Side-chain substitutions in a minibinder against sirohydrochlorin cobaltochelatase

The target was sirohydrochlorin cobaltochelatase from Eubacteriales, a cobalt-inserting enzyme of vitamin B12 synthesis. The site consisted of an exposed strand edge, a neighboring helix bearing methionines and acidic residues, and the surrounding loops, with part of the C-terminal helix to one side.

Target sequence: MKEKKAILVVSFGTSYLDTLDKTIGAIERKIAAMYPDYRVYRAFTSQMIVKKLKRTRQIEVDTVKEALNRMAADGIEQVIVQPTHVINGIENDRMMDDLMEQMDAFQKIRVGKPLLNSVDDYKKAIHAVMSEVELQEDEMLVLMGHGTEHHANAAYPTLEYTFHTLGYQQVLVGTVESFPELKNVLAKLKISGKKKVLLMPFMIVAGDHAQNDMAGEEDSWMSELTEEGYEVRAQIRGLGEMEGIQNLFLEHIEEVM

Starting minibinder, 63 residues: MSRLEIRFPDDPDNPLTIERKDENGGLYIIRYRGFELTLAVSIPPEEAYRLVRTFYEKVKARR

Backbone model:
Amino acid sequence: MKEKKAILVVSFGTSYLDTLDKTIGAIERKIAAMYPDYRVYRAFTSQMIVKKLKRTRQIEVDTVKEALNRMAADGIEQVIVQPTHVINGIENDRMMDDLMEQMDAFQKIRVGKPLLNSVDDYKKAIHAVMSEVELQEDEMLVLMGHGTEHHANAAYPTLEYTFHTLGYQQVLVGTVESFPELKNVLAKLKISGKKKVLLMPFMIVAGDHAQNDMAGEEDSWMSELTEEGYEVRAQIRGLGEMEGIQNLFLEHIEEVM
Amino acid sequence: MSRLEIRFPDDPDNPLTIERKDENGGLYIIRYRGFELTLAVSIPPEEAYRLVRTFYEKVKARR
């Protein structure tokens, strides 16, 4: 029956409610509208965010394990698990571990890809981002990803390479926590000869990192680039707000459906 | 379209089957004892091994 089919949308999460609604919520609503025969469930991988929402907002959000248990209790038999991750990093591995513990609870399990998996995914994500960006003359776009110690971090240098092969030489990619670092981005900015920088997160949700590490008043990419003499502006917008990004996740769901 | 069937000496009536569909960049469909796991063919081999092994062990253990 259609009530026994579900799509579990797995996100890192955010405690910024307006941002949550515009990114994760927008993706979830689009999935629900496109696939009315599927029940849509939410799970967050960040236990810190789950605890924070409960403590500060009295909002309950399932962890992955809790959502899977609820779906089994609700009589769900067929599950599509769709992460809203950019890459297959540490949080994706934890999601998969939780899923593996419950693989015998569901008759059919289908696992969707993160945002960046194939070369086509990179190209589609790039086009979606660039359709939402208006660069000024003499301006470089600098994208700030999260970064990770996980080997999937190679996706960020690949993303920049793919931007450049598509003709977007004015785009640089760095990460908060890994390679490329801000210092690597700065070195390339100096070679470019450009004087203006637009900072944007390359993250589904523009949360703490975008607010503080990217655009904060002190010890941020914005403050450091300004000290280096660049004219810097920031757009604190998550990828999840962009229609083209939302549609790419729908494509990933459709591919395993 | 490719299909593999693995029969187990201790459970010969319940084969594990692996079928490849070429649509959507390619999918592997793994079936065992009426359960199904679907993976993209682009999945890294080590991850695919972990998932299929775990799927088999979990479904087998239900009895």

All structures and binding outcomes described here were computed, and none was measured.

At the start, the binder's fourth strand paired with the target's strand through the backbones of Glu36 and Thr38, while its Phe35 and Leu37 side chains rested on the target. The binder's helix, from Arg50 to Arg62, lay along the stretch of target between Met96 and Asp104. Each round altered the running best, which was initially this design.

In round 1, a variant with aspartate in place of Val59, in the binder's helix, was set against the starting design, and its predicted binding was inferior. Valine had only grazed target Asp104, and the variant could not be placed reliably on the target. Repulsion between the two aspartates was one possible cause.

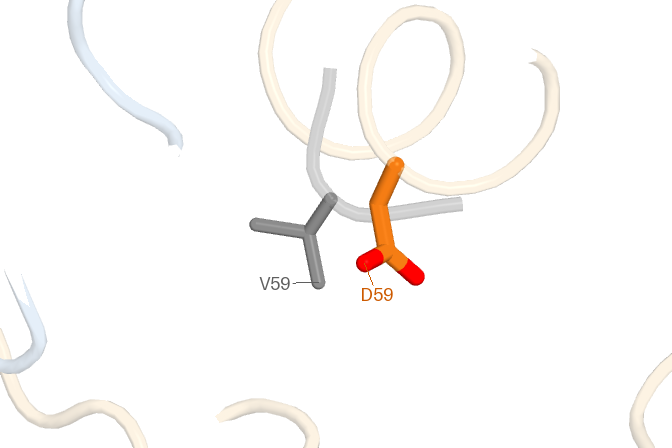
Aspartate (orange) in place of Val59 (gray), overlaid on the earlier pose, with no target residue (blue in other close-ups) near enough to draw. In every panel, a dashed line is a polar contact in that particular model; a bond that most other predictions lack is treated as absent in the text.

In round 2, tryptophan in place of Leu37, on the fourth strand, seemed to diminish predicted affinity. Leucine had nestled against target Met103 and Ile109, where helix and strand run side by side. The variant gave no dependable bound structure, perhaps because that space could not accommodate an indole ring.

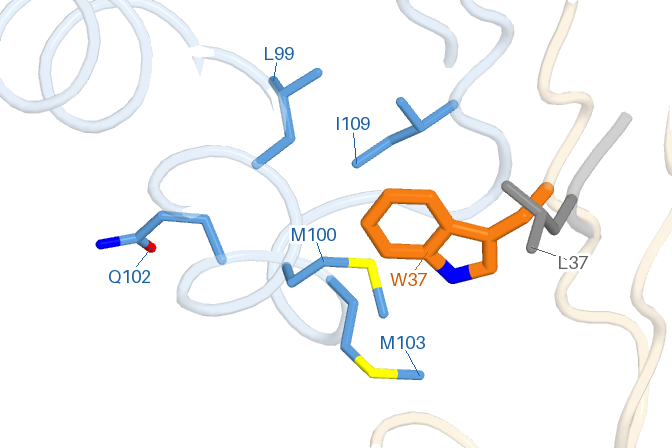
Tryptophan in place of Leu37, with target Leu99, Met100, Gln102, Met103 and Ile109.

Round 3 put tryptophan in place of Phe55, in the helix, and the variant was expected to come out behind the running best. Phenylalanine had leaned on target Met103, whereas with tryptophan the binding mode became uncertain. Both side chains are aromatic, so the extra bulk was a plausible culprit.

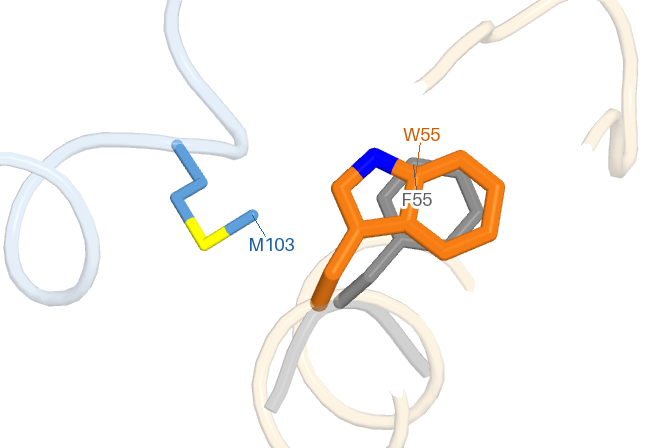
Tryptophan in place of Phe55, with target Met103.

Round 4 combined lysine in place of Leu27, on the third strand, with aspartate in place of Glu36, on the fourth. Compared with the running best, its modelled binding was weaker. Leu27 had lain at the fringe of target Glu255 and Val256. Glu36 had made backbone hydrogen bonds with target Gln107 and Ile109, touched Lys108 and formed a salt bridge with Arg110. The shorter aspartate might have reached that arginine less easily, but no trustworthy pose emerged, and neither substitution could be blamed alone.

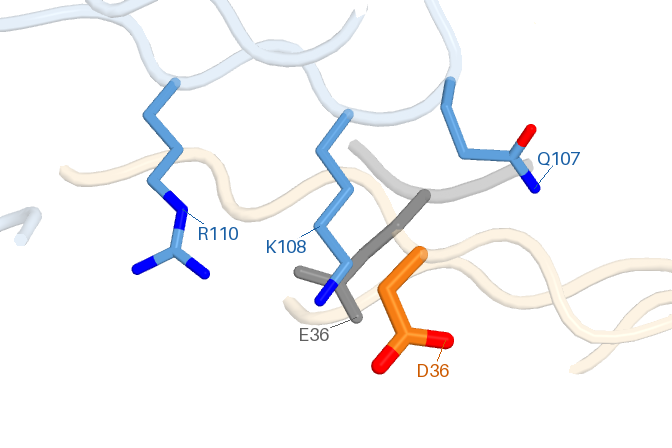
Aspartate in place of Glu36, overlaid on the earlier pose, with target Gln107, Lys108 and Arg110.

In round 5, leucine in place of Ile43, in the loop before the binder's helix, appeared to enhance predicted affinity. Neither side chain touched the target consistently in this comparison, so the contacts did not explain the gain. Leu43 was carried forward in the new running best.

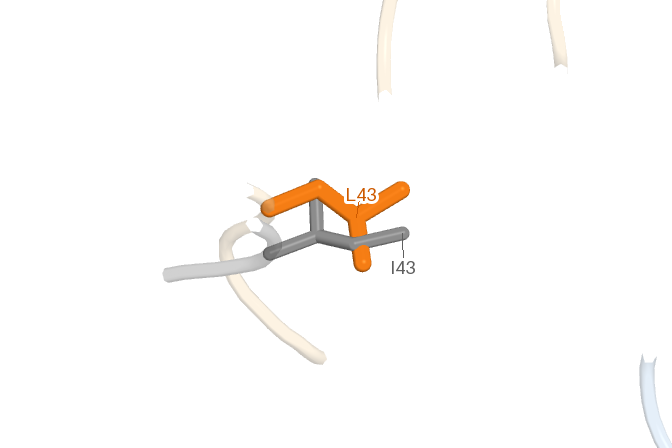
Leucine in place of Ile43, with the old binder overlaid on the new pose and no target residue near enough to draw.

Round 6 tested isoleucine in place of Thr38, on the fourth strand, and it was predicted to trail the running best. Threonine had paired its backbone with target Ile109 and Val111 and lain against Arg110. The variant's position on the target was unresolved. Isoleucine keeps threonine's branching but is larger and has no hydroxyl, which may have suited the arginine's surroundings less well.

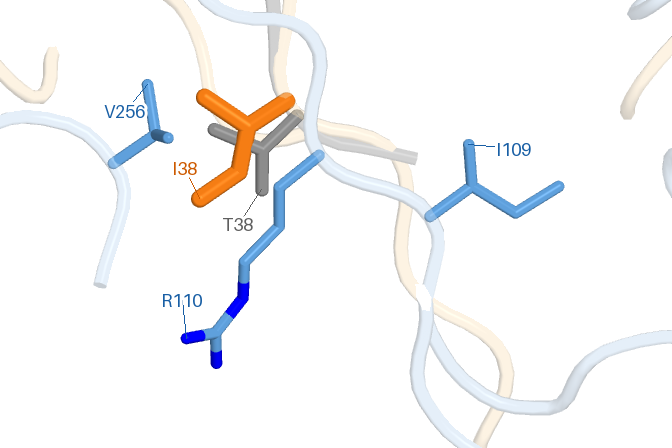
Isoleucine in place of Thr38, with target Ile109, Arg110 and Val256.

In round 7, proline in place of Ala40, at the end of the fourth strand, was weighed against the running best, and its computed binding was far superior. Alanine had merely skimmed target Val111, Lys113, Asn117 and Val256. Proline settled against Val256, and binder Pro44 gained contact with target Asn88. The ring added nonpolar surface and probably stiffened the backbone in a useful shape. Pro40 was kept.

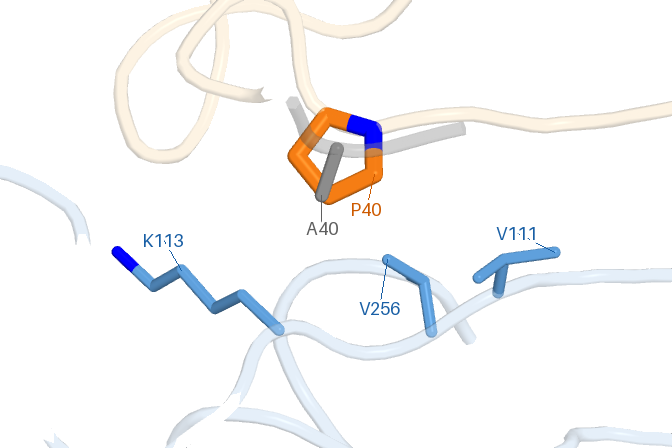
Proline in place of Ala40, with target Val111, Lys113 and Val256.

In round 8, histidine in place of Lys58, in the helix, seemed to reduce predicted affinity sharply. Lysine had lain against target Glu101 and Asp104. Histidine kept both, reached Met103 and hydrogen-bonded to Asp104. Elsewhere, binder Pro40 traded target Val256 for Lys113, the following loop lost its contacts with target Asn88 and Asn117, and binder Glu47 approached the like-charged target Asp93. Being mostly neutral, histidine probably complemented the acidic patch less well than lysine.

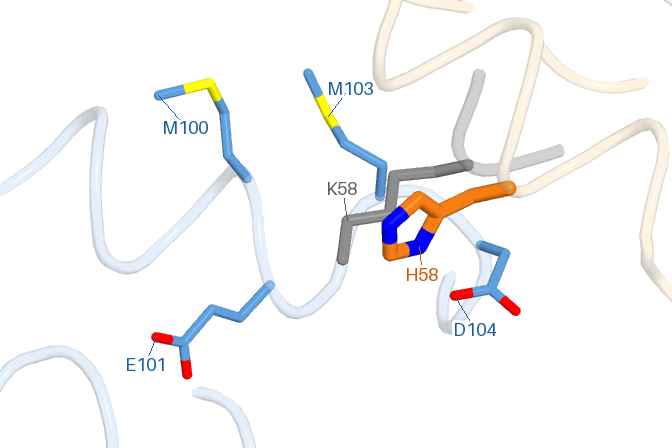
Histidine in place of Lys58, with target Met100, Glu101, Met103 and Asp104.

With valine in place of Phe35, on the fourth strand, the round 9 variant was expected to fall far behind the running best. Phenylalanine had covered target Phe106 and Gln107, but valine reached only Gln107. The binder shifted, and although it made new contacts, its Leu37 left target Met103 and its Thr38 and Leu39 lost hold of target Val111. The ring apparently helped to seat the whole strand.

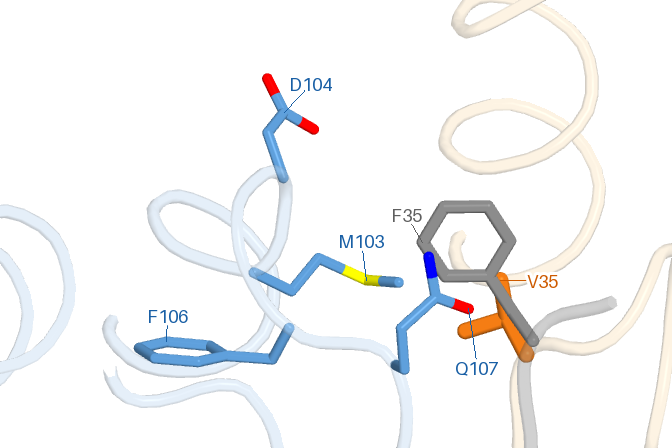
Valine in place of Phe35, with target Met103, Asp104, Phe106 and Gln107.

Round 10 changed the helix twice, with isoleucine in place of Glu47 and alanine in place of Leu51. Set against the running best, its predicted binding was far stronger. Glu47 had hydrogen-bonded to target Asn92 and touched Met96, whereas isoleucine lay against Asp93 and Met96. Leu51 had spanned target Met96, Met100 and Met103, and alanine retained only Met100. Binder Pro40 moved from target Val256 to Val111 and Lys113, and binder Asn24 gained a backbone hydrogen bond to Lys113.

Removing a negative charge near target Asp93 may have helped, as may a smaller side chain between the helices, but the two effects were not separated. Both substitutions entered the running best.

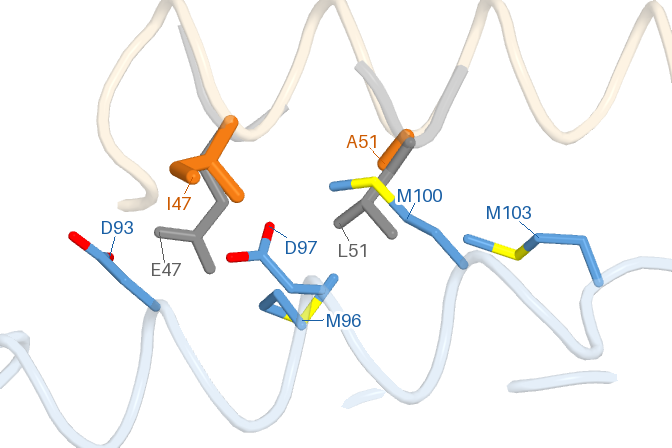
Isoleucine in place of Glu47 and alanine in place of Leu51, with the old binder overlaid on the new pose beside target Asp93, Met96, Asp97, Met100 and Met103.

In round 11, tyrosine in place of Lys58 appeared to diminish modelled affinity greatly. Where lysine had touched target Glu101 and Asp104, tyrosine hydrogen-bonded to the backbones of Met100 and Glu101 and pressed on Met103 and Asp104. Binder Phe55 lost its contact with Met103, and binder Arg62 its packing against Asp104. As with histidine, new hydrogen bonds seemingly could not make up for a flexible, positively charged side chain.

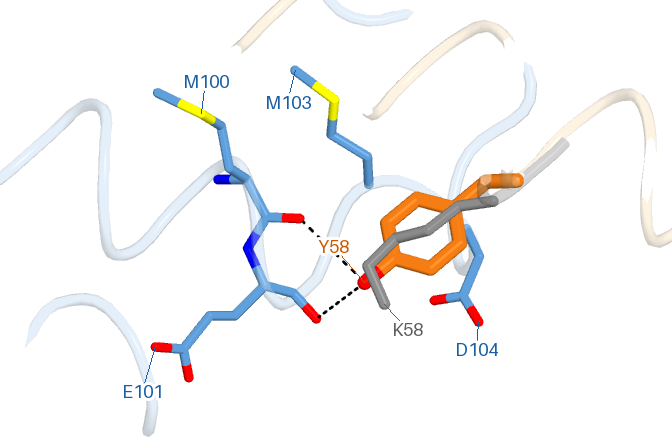
Tyrosine in place of Lys58, with target Met100, Glu101, Met103 and Asp104.

Round 12 tried methionine in place of Leu37, and the prediction put it behind the running best. Methionine kept leucine's contact with target Met103 but not with Ile109, and binder Thr54 replaced Phe55 against Met103. Leucine's branched tip was probably better shaped to touch both target residues at once.

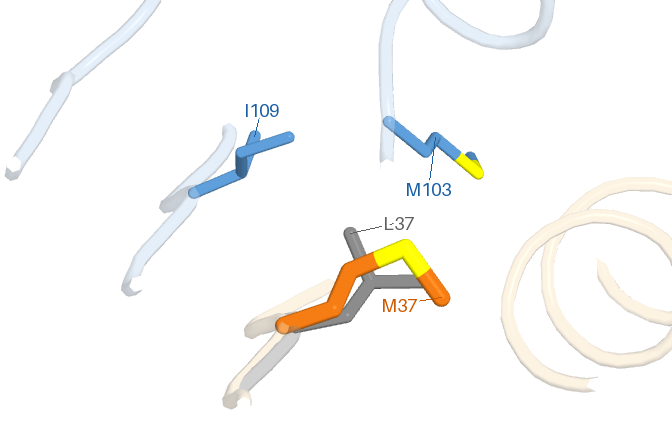
Methionine in place of Leu37, with target Met103 and Ile109.

Round 13 paired leucine in place of Ala51 with aspartate in place of Phe55, and its computed binding was far inferior to that of the running best. The replaced helix residues had touched target Met100 and Met103 respectively, and the variant yielded no credible complex. A carboxylate facing methionine would probably be costly, although the restored leucine could also have contributed.

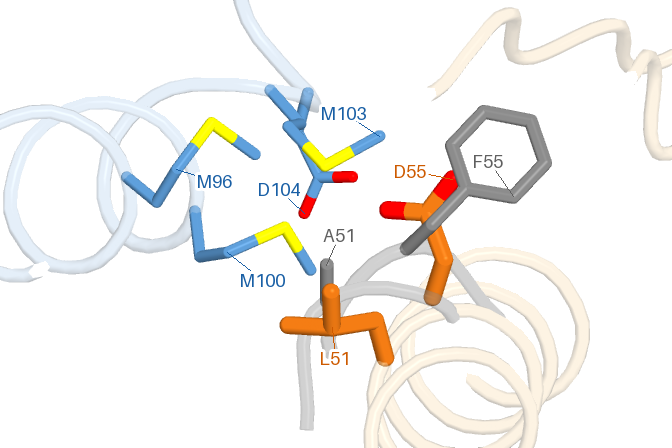
Leucine in place of Ala51 and aspartate in place of Phe55, with target Met96, Met100, Met103 and Asp104.

In round 14, valine in place of Leu37 together with serine in place of Ala51 seemed to lower predicted affinity. The shorter valine scarcely reached target Met103 and Ile109, while serine kept alanine's contact with Met100. Binder Arg62 gained a salt bridge to target Asp104. Looser packing at position 37 or a hydroxyl among the methionines could each have outweighed it.

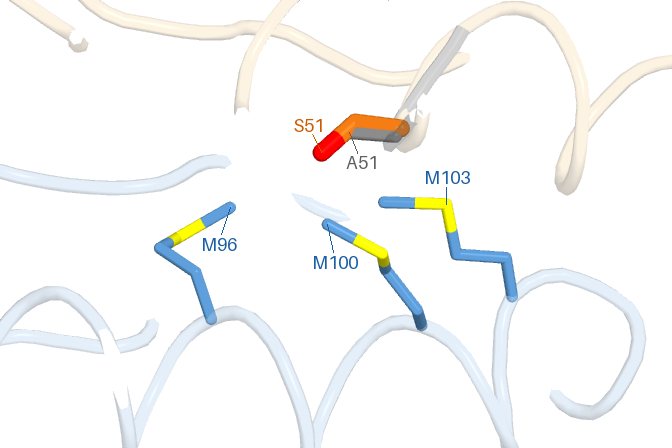
Serine in place of Ala51, with target Met96, Met100 and Met103.

Round 15 introduced threonine in place of Gly25, in a loop, and tryptophan in place of Ile47, in the helix. This variant was expected to finish far behind the running best. Glycine had hardly met the target, whereas threonine made a backbone hydrogen bond to target Lys113 and touched Glu255. Tryptophan kept isoleucine's partners, hydrogen-bonded to target Asp93 and extended to Asp97 and Met100. However, binder Asn24 lost Lys113 and Glu255, and binder Leu43 lost target Met96. Either larger residue may have displaced a useful neighbor.

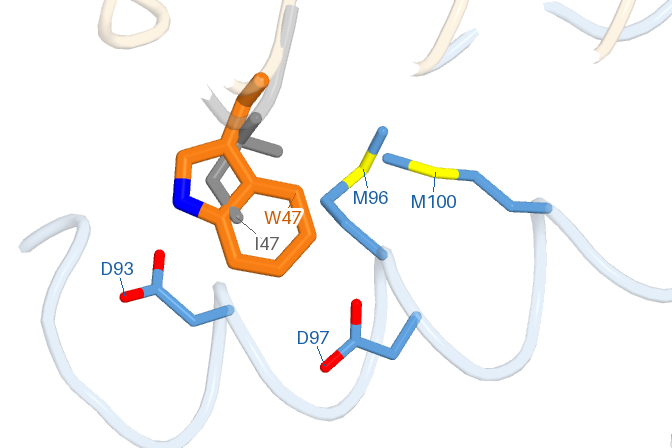
Tryptophan in place of Ile47, with target Asp93, Met96, Asp97 and Met100.

In round 16, tyrosine in place of Phe35 was compared with the running best, and its predicted binding was essentially indistinguishable. Tyrosine preserved the contacts with target Phe106 and Gln107 and added Asp104, which also formed a salt bridge with binder Arg62. Alongside the valine result, this suggested that the ring mattered and the hydroxyl added little. Phe35 stayed.

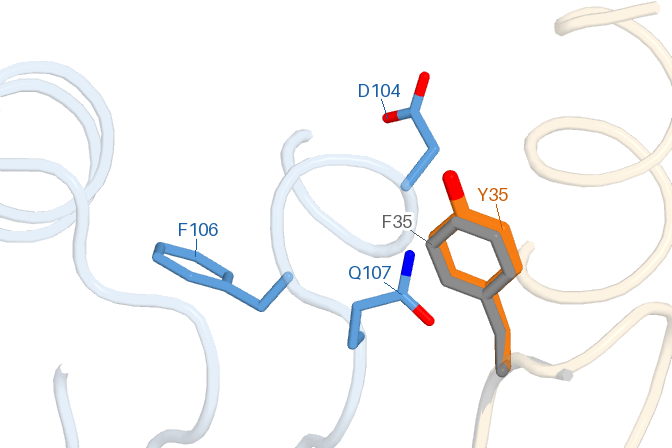
Tyrosine in place of Phe35, with target Asp104, Phe106 and Gln107.

In round 17, tryptophan in place of Glu36 seemed to weaken modelled affinity. The backbone pairing with target Gln107 and Ile109 survived, as did the contact with Lys108, but the salt bridge to Arg110 disappeared. That charge pair was the likeliest source of glutamate's advantage.

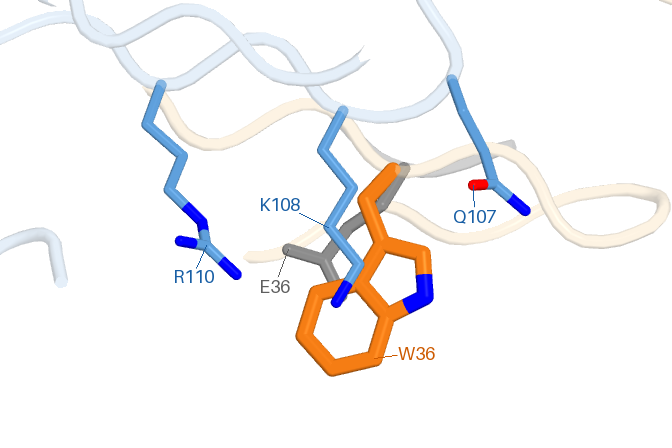
Tryptophan in place of Glu36, with target Gln107, Lys108 and Arg110.

Round 18 tested leucine in place of Ser42, in the loop before the helix, and it was predicted to come out about level with the running best. Serine's hydrogen bonds to target Asn88 and Asn117 gave way to packing against Asn117, while binder Asn24 gained a hydrogen bond to target Asp121. The gains and losses may have cancelled, and Ser42 was retained.

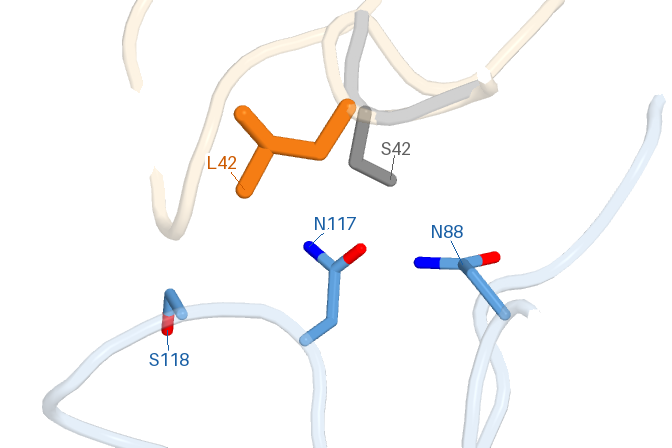
Leucine in place of Ser42, with target Asn88, Asn117 and Ser118.

The best design overall came from round 10, and its predicted binding was far better than that of the start. It carried the substitutions to Pro40, Leu43, Ile47 and Ala51. In its confidently modelled interface, Leu43 also rested against target Met96.

Final sequence: MSRLEIRFPDDPDNPLTIERKDENGGLYIIRYRGFELTLPVSLPPEIAYRAVRTFYEKVKARR

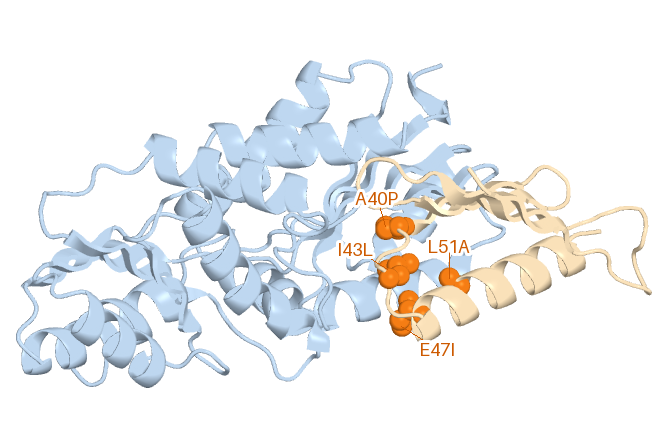
The whole final complex, with the target pale blue, the binder pale orange and the side chains that differ from the start as orange spheres.

The predictions favored a binder whose strand paired with the target backbone from Gln107 to Val111. Along that binder strand, they preferred an aromatic ring at 35 against target Phe106, glutamate at 36 for Arg110, leucine at 37 between Met103 and Ile109, threonine at 38, and proline at 40 beside Val111 and Lys113. In the following loop, position 42 accepted serine or leucine, and leucine outranked isoleucine at 43.

On the binder's helix, the predictions favored a nonpolar face of moderate bulk over the target's methionines, made of the Ile47 and Ala51 combination and Phe55. Positive side chains met the acidic rim, with lysine strongly preferred at 58, while Arg50 and Arg62 made contacts but were never varied. The changes they discouraged were shrinking 35 to valine, reshaping 37, placing isoleucine at 38, putting tryptophan at 36 or 55, exchanging Lys58 for a ring, and adding acidic residues to the helix near target Met103 and Asp104.